# Fitting a helical minibinder to a hemerythrin-like protein

A protein surface that mixes greasy side chains, acidic groups and exposed backbone poses an awkward chemical problem. A partner has to cover the nonpolar parts without stripping water from polar groups that it cannot pair with. The site considered here, on a hemerythrin-like domain-containing protein from Desulfovibrionaceae, presented such a mixture across its helices and loops.

Target sequence: MAFIEWTDKNKVNIEEVDDQHRQLFAILNRLHSSVVEGKEQGELFSILDELIEYTVYHFQTEEKLYIEHAFPGYEDHKFEHDKLTGTAVELQTKLRNGSATLSFELLDFLHDWLMDHTLGLDQEMGPFMNERGVF

Starting minibinder, 93 residues: SSKLSKEERERLLEEAGAIVRKTAYLFYKNGKERESGDKEFIRKAYKDFLKRKESFLKIAKILLNYPDVRNRIKGAIKEINFFERKYKKLLSQ

The predicted pose of the binder on its target:
Amino acid sequence: MAFIEWTDKNKVNIEEVDDQHRQLFAILNRLHSSVVEGKEQGELFSILDELIEYTVYHFQTEEKLYIEHAFPGYEDHKFEHDKLTGTAVELQTKLRNGSATLSFELLDFLHDWLMDHTLGLDQEMGPFMNERGVF
Amino acid sequence: SSKLSKEERERLLEEAGAIVRKTAYLFYKNGKERESGDKEFIRKAYKDFLKRKESFLKIAKILLNYPDVRNRIKGAIKEINFFERKYKKLLSQ
């Protein structure tokens, strides 16, 4: 069983967004497996960097859709995106300077956040965009 | 510190880390049984975990006396405690 599992409940019915969510799940699963297997720290940080970079890219995709279609939830969703991005950069800095560690508790936080993002916030966006012909 | 060499402390620290990784492997490998709420399976897994925890704690007690590895073993203690909380939560459901 994967650490984080994609199901139809995570689907927002926008192909590009769903593909990106599946990719985020895949990167997180790879990070978790690498920690369990005891991979060296450089590899773990490289995967974490990949996760953070892809998250920023993914938020840009969603925010472009918000603007293009005048999504009324834009400001609330962007606020949450910016908050997580700031938290992720701070964490990355702390891990690199040794003041934080990549723990199973941190992996649980990332799991819960990604589940909450796909099952919560993005479930508002999906129907709005679908009504405007975006799939 | 005269009791253990630096090499012996590092070897014990590696052994403690291996116990944490084995615990994680066994916990996540058995996701199907965890999600189904199979209480007999979970109780057996927890009992086996407690035996590993006993061995782990003997190592941790030794290493806590050595400043050069103390923070690293404290990190491992946090991970063992994390999995103990996970098991207890599953058994309380």

All structures and binding outcomes below were computed predictions, and none was measured in the laboratory.

In the starting model, the binder's first helix placed Arg21 against target Val36 and Gly38, Ala24 against target Phe104, and Tyr25 against target Val36. Further along, binder Tyr28 met target Phe3, His32 and Phe104, and binder Glu35 met target Met1. From the third helix, binder Glu79, Phe82 and Phe83 gathered around target Phe104, while binder Lys86 formed a salt bridge with target Asp108.

Every substitution was made in the binder. Each design was compared with its parent, the best design up to that point, beginning with the starting sequence.

Design 1. Changing glycine 75 to aspartate was predicted to be harmless but brought no clear gain. The glycine, in the third helix, had made no lasting contact with the target, whereas the aspartate reached target Thr101. That added contact was not enough to matter by itself, and the parent was retained.

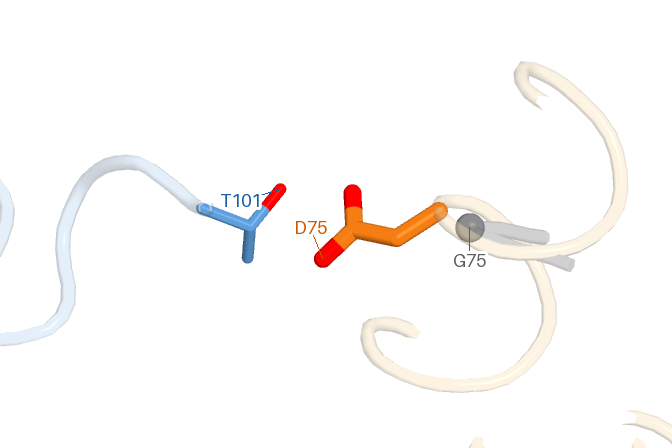
Glycine 75 to aspartate beside target Thr101, with the old residue in gray, the new side chain in orange and the target in blue. Dashes in these pictures mark polar contacts in a single prediction; only those that persist from model to model count as bonds in the text.

Design 2. With glutamate 35 changed to methionine, phenylalanine 82 to lysine and lysine 86 to asparagine, the modelled interface deteriorated sharply. In the parent, binder Glu35 had touched target Met1, Phe82 had lain against target Phe104, Glu105 and Asp108, and Lys86 had paired with that same aspartate. The variant could not be placed reliably on the target, and this design alone could not show which loss mattered.

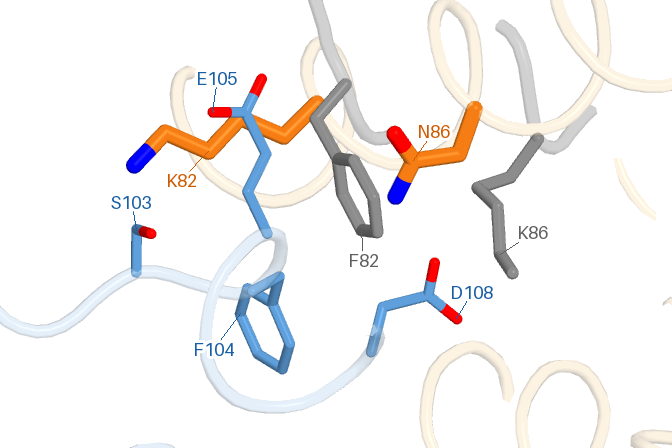
Phenylalanine 82 to lysine and lysine 86 to asparagine, with target Ser103, Phe104, Glu105 and Asp108.

Design 3. Alanine 24 to valine, glycine 31 to phenylalanine and lysine 32 to methionine were together predicted to be very harmful. Binder Ala24 had rested against target Phe104, while the other two residues had only grazed target Met1. Added bulk at positions 24 and 31 may have crowded the interface, but no dependable complex emerged in which to check this.

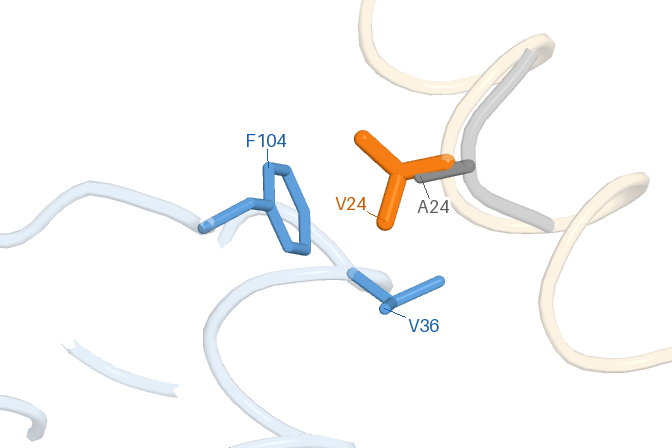
Alanine 24 to valine, overlaid on the parent's pose, with target Val36 and Phe104.

Design 4. Pairing alanine 24 to valine with tyrosine 25 to valine made the modelled interface deteriorate greatly. The original residues had met target Phe104 and Val36, respectively, and without them the binder's placement became uncertain. Valine branches close to the backbone and suits helices less well than alanine, so either altered packing or a less stable first helix could have been responsible.

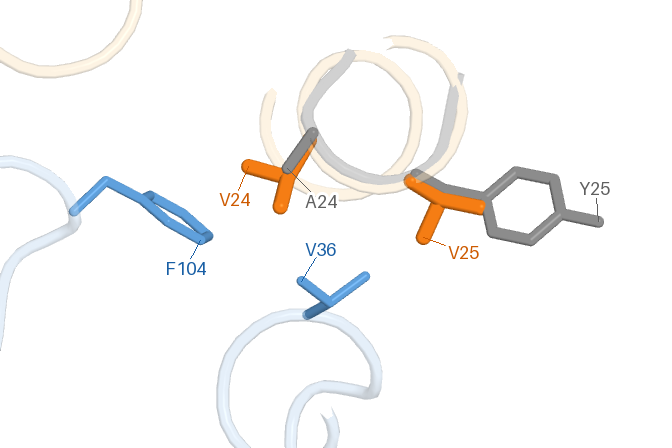
Alanine 24 to valine and tyrosine 25 to valine, overlaid on the parent's pose, with target Val36 and Phe104.

Design 5. Glutamate 79 to valine, combined with lysine 86 to serine, was predicted to be strongly harmful. Binder Glu79 had contacted target Ser103 and Phe104 and hydrogen bonded to the latter's backbone. A valine side chain cannot make that bond, and serine cannot replace the salt bridge to target Asp108. Either loss could explain why no convincing bound arrangement remained.

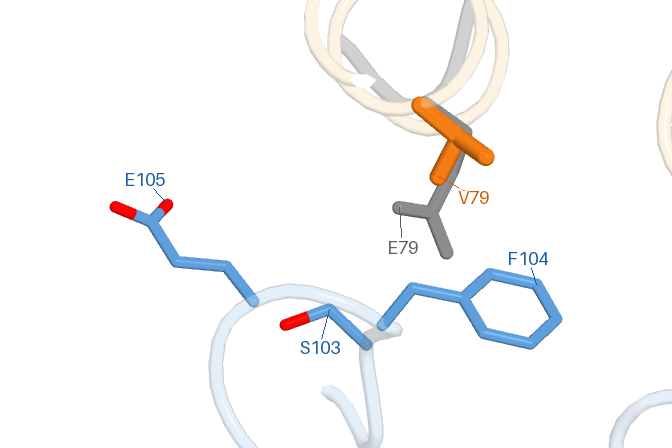
Glutamate 79 to valine, overlaid on the parent's pose, with target Ser103, Phe104 and Glu105.

Design 6. When arginine 21 was changed to asparagine, alanine 24 to tyrosine and glutamate 79 to histidine, the modelled interface deteriorated severely. The substitutions shortened the side chain that had reached target Val36 and Gly38 and introduced rings at positions facing target Phe104. Lost reach and crowding were both plausible causes, although the complex was too uncertain to distinguish them.

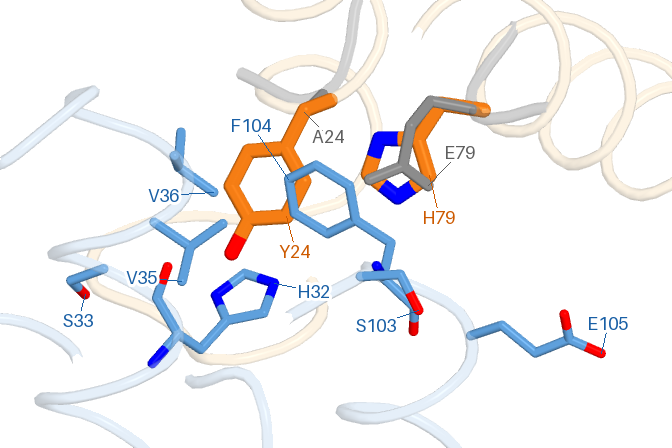
Glutamate 79 to histidine and alanine 24 to tyrosine, overlaid on the parent's pose, with target residues including His32, Val36, Ser103 and Phe104.

Design 7. On its own, phenylalanine 82 to lysine was predicted to be very harmful. Lysine might seem a natural partner for the acidic target residues Glu105 and Asp108, yet the binder no longer took up a well-defined position. The ring had covered both of those residues and target Phe104, suggesting that its broad, flat surface was worth more than a complementary charge. This substitution would also have been enough to account for design 2.

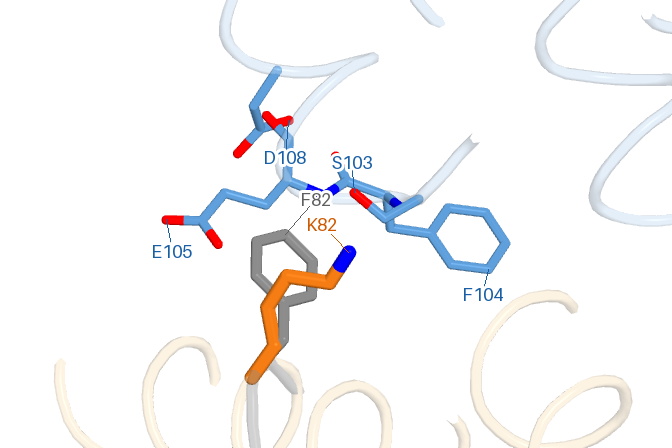
Phenylalanine 82 to lysine, overlaid on the parent's pose, with target Ser103, Phe104, Glu105 and Asp108.

Design 8. Changing tyrosine 25 to alanine caused a large deterioration in the modelled interface. The tyrosine had leaned on target Val36, and trimming it to a methyl group left no trustworthy complex. The ring probably shielded that nonpolar patch, though it may also have supported the binder's own structure.

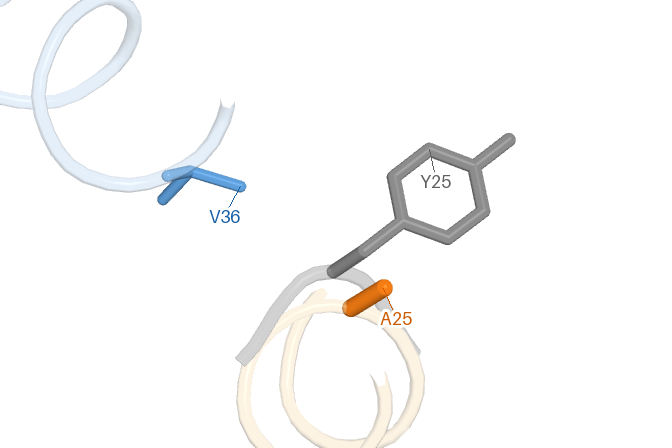
Tyrosine 25 to alanine, overlaid on the parent's pose, with target Val36.

Design 9. Glutamate 35 to lysine and phenylalanine 82 to leucine were jointly predicted to be highly harmful. One substitution reversed a charge beside target Met1, and the other put a smaller, nonaromatic group beside target Phe104. The loss of a reliable placement fitted a need for a ring at binder position 82, but the charge reversal could also have contributed.

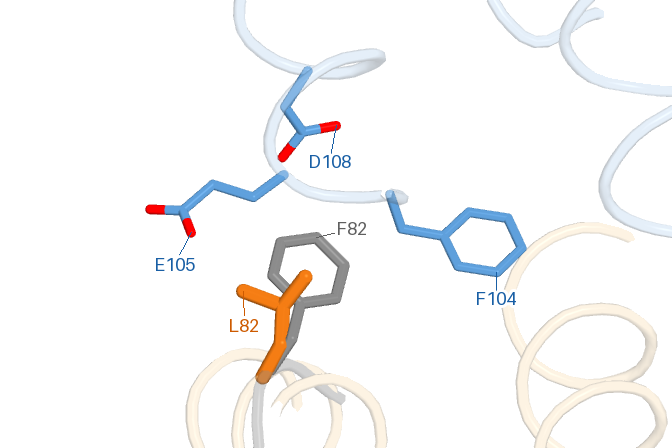
Phenylalanine 82 to leucine, overlaid on the parent's pose, with target Phe104, Glu105 and Asp108.

Design 10. With glycine 75 changed to aspartate and glutamate 79 to asparagine, the modelled interface improved greatly. Binder Asp75 met target Thr101, while Asn79 kept the packing and backbone hydrogen bond with target Phe104 and gave up the contact with target Ser103. Since the aspartate alone had made little difference in design 1, the asparagine appeared necessary for the gain, whether by itself or in cooperation. Its shorter, neutral amide may have satisfied the backbone without holding a charge beside a nonpolar ring. This design became the parent.

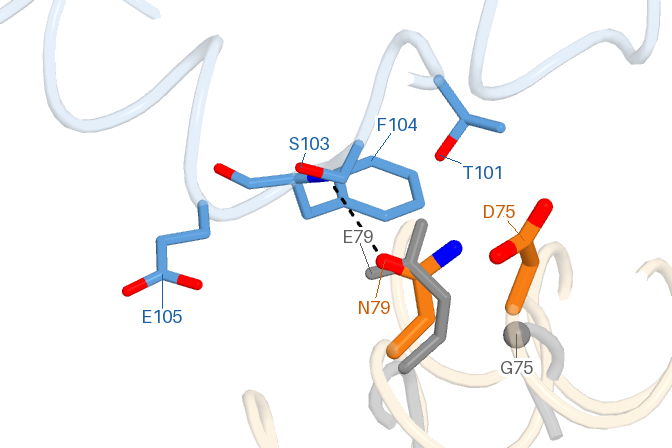
Glutamate 79 to asparagine and glycine 75 to aspartate, with target Thr101, Ser103, Phe104 and Glu105.

Design 11. Tyrosine 28 to threonine was predicted to be helpful. The smaller residue still contacted target Phe3 and His32 but no longer reached target Phe104, against which binder Val20 now settled. Removing the large ring may have let the first helix seat itself more favorably. Thr28 was carried forward with Asp75 and Asn79 in the new parent.

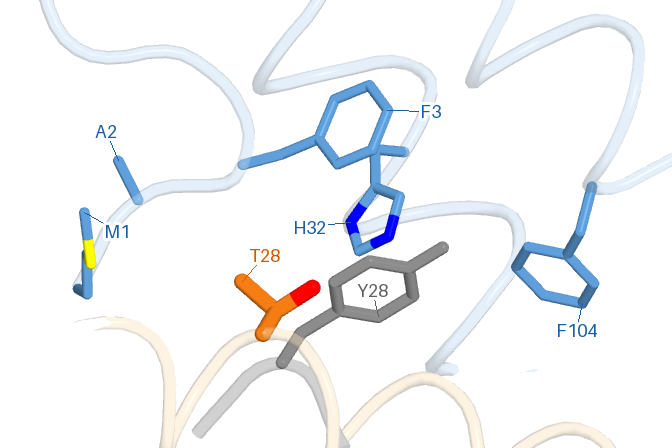
Tyrosine 28 to threonine, with target Met1, Ala2, Phe3, His32 and Phe104.

Design 12. After glycine 31 was changed to arginine, lysine 32 to aspartate and phenylalanine 82 to tyrosine, the modelled interface improved. Where the glycine had only brushed target Met1, binder Arg31 lay along target Met1 and Glu5, formed a salt bridge with that glutamate, and hydrogen bonded to the backbone of target Ala2 and Phe3. Arginine suits such a loop because it carries a positive charge and hydrogen bond donors on a long arm. Binder Asp32, like the lysine before it, hardly met the target.

Binder Tyr82 preserved the ring's contacts and added a hydrogen bond to target Asp108. Elsewhere, binder Arg85 gained a salt bridge with target Glu105, and binder Thr28 drew back from target His32. The arginine and tyrosine were both plausible contributors, but neither was tested alone. All three substitutions passed into the parent.

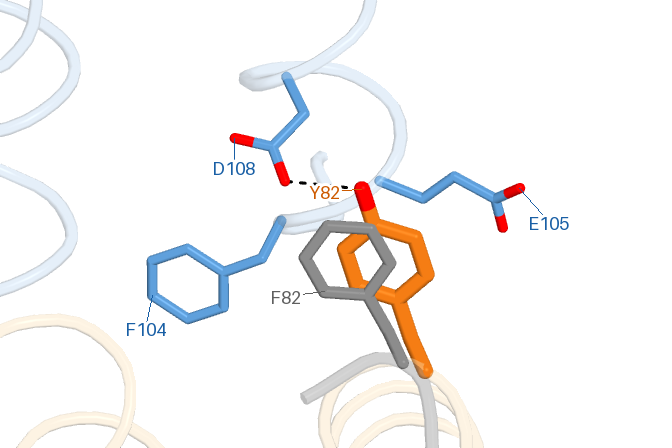
Phenylalanine 82 to tyrosine, with target Phe104, Glu105 and Asp108.

Design 13. Threonine 28 to tyrosine, arginine 31 to asparagine and tyrosine 82 to arginine were together predicted to be severely harmful. The first reversed the helpful change of design 11, at a position that by now only skimmed the target. The second removed the charge paired with target Glu5, and the third took away the ring beside target Phe104. No credible complex remained, and any of the three could have contributed.

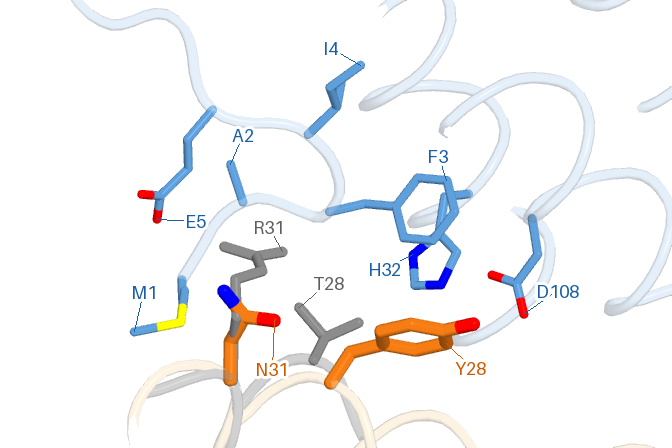
Threonine 28 to tyrosine and arginine 31 to asparagine, overlaid on the parent's pose, with target Met1 through Glu5, His32 and Asp108.

Design 14. The single substitution of arginine 21 to methionine made the modelled interface deteriorate sharply. In this parent, the arginine lay against target Val36 and Gly38 and also hydrogen bonded to the valine's backbone. Methionine is long and flexible but has neither a charge nor a side-chain donor. The binder's position became ill-defined, suggesting that the arginine's polar tip mattered as well as its length.

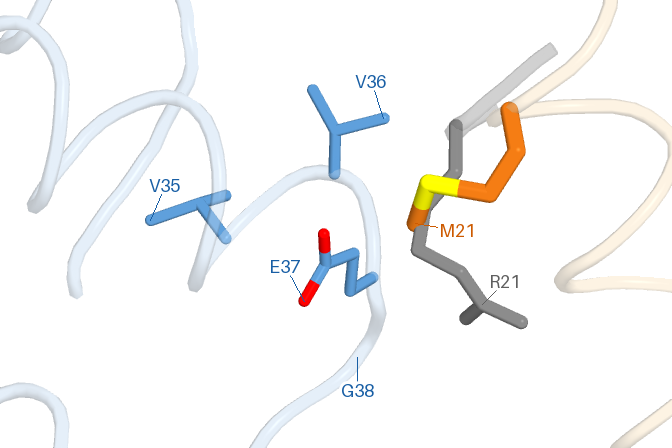
Arginine 21 to methionine, with target Val35, Val36, Glu37 and Gly38.

Design 15. Combining arginine 21 to methionine with alanine 24 to isoleucine was predicted to be very harmful. A larger nonpolar group facing target Phe104 did not make up for losing the arginine or restore a reliable placement. Every enlargement of binder Ala24 had come with other substitutions, so a need for a small residue there remained plausible but unproven.

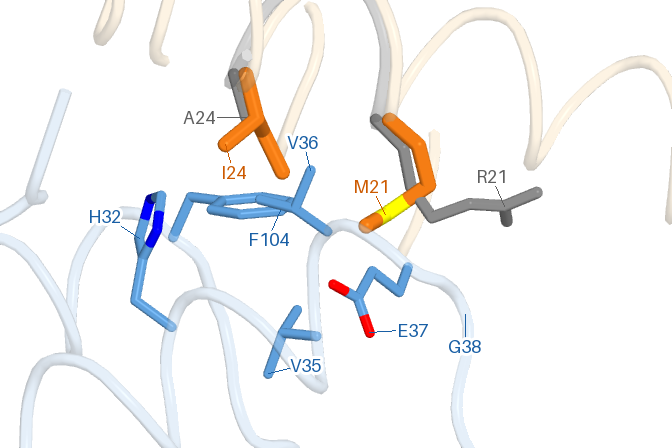
Arginine 21 to methionine and alanine 24 to isoleucine, overlaid on the parent's pose, with target His32, Val35 through Gly38, and Phe104.

Design 16. Arginine 21 to lysine and tyrosine 25 to isoleucine brought a steep deterioration in the modelled interface. Lysine kept the positive charge but lacked the reach and flat hydrogen bonding group that arginine had offered the backbone of target Val36. Binder Tyr25 touched that valine only lightly in this parent, but design 8 had shown the position to be sensitive. With the complex unresolved, neither substitution could be singled out.

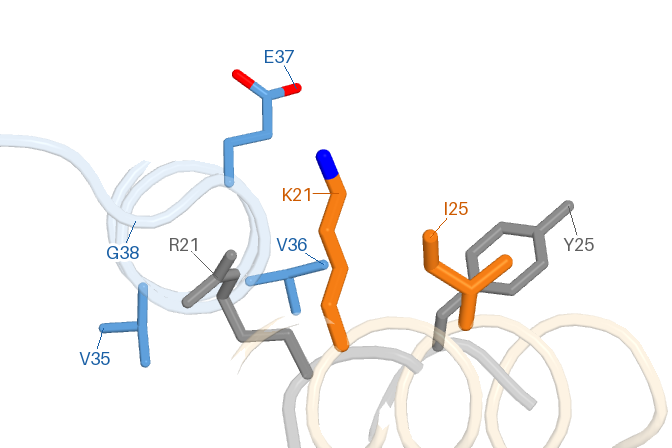
Arginine 21 to lysine and tyrosine 25 to isoleucine, with target Val35, Val36, Glu37 and Gly38.

Design 17. Changing arginine 21 to methionine and tyrosine 82 to phenylalanine was predicted to be strongly harmful. The pair removed the groups that had hydrogen bonded to the backbone of target Val36 and to target Asp108, and the binder could not be positioned with confidence. Because the methionine alone had done comparable damage, this design said little about the value of the tyrosine hydroxyl.

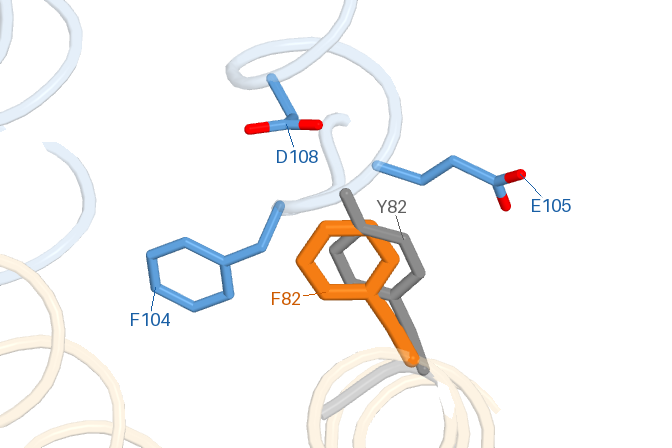
Tyrosine 82 to phenylalanine, with target Phe104, Glu105 and Asp108.

Design 18. When aspartate 75 was changed to glutamate, asparagine 79 to glutamine and tyrosine 82 to arginine, the modelled interface deteriorated greatly. The first two substitutions lengthened the side chains that had met target Thr101 and Phe104, and the third exchanged a ring for a flexible, positive group. The absence of a dependable complex echoed design 7, although the longer polar residues might also have fitted poorly.

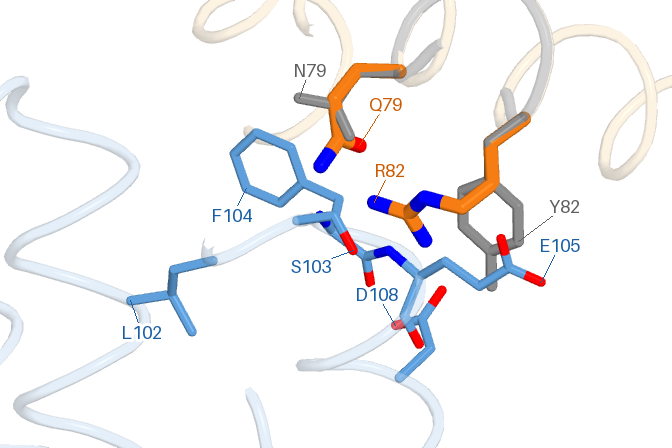
Tyrosine 82 to arginine and asparagine 79 to glutamine, overlaid on the parent's pose, with target Leu102 through Glu105 and Asp108.

Design 12 was the best overall, with a confidently modelled interface that was greatly improved over the start. It carried Asp75 and Asn79 from design 10, Thr28 from design 11, and its own Arg31, Asp32 and Tyr82.

Final sequence: SSKLSKEERERLLEEAGAIVRKTAYLFTKNRDERESGDKEFIRKAYKDFLKRKESFLKIAKILLNYPDVRNRIKDAIKNINYFERKYKKLLSQ

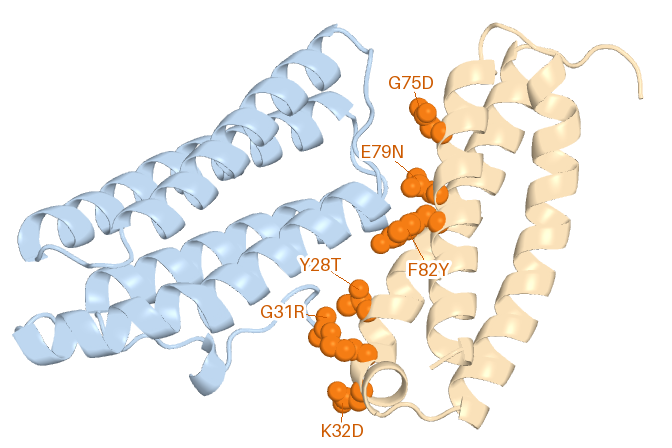
The whole final complex, with the target in pale blue, the binder in pale orange and the side chains that differ from the start as orange spheres.

The predictions favored a binder that surrounded target Phe104, using Val20 and Ala24 from its first helix and Asn79, Tyr82 and Phe83 from its third. Binder position 82 did best with an aromatic ring. Position 79 did best with a short, neutral amide bonded to the target's backbone, accompanied by an aspartate at position 75 against target Thr101.

Around that center, the predictions favored arginine at binder position 21 to reach the backbone of target Val36, a retained tyrosine at 25, and threonine over tyrosine at 28. The best model also matched the target's acidic residues with positive side chains: binder Arg31 with target Glu5 and the nearby backbone, binder Arg85 with target Glu105, and binder Lys86 with target Asp108.

The clearest changes to avoid, each predicted to be very harmful alone, were lysine at binder position 82, alanine at 25 and methionine at 21. Extra bulk at 24 was suspect on weaker evidence. Overall, the predictions favored keeping the aromatic packing intact and placing hydrogen bonding groups and complementary charges around it.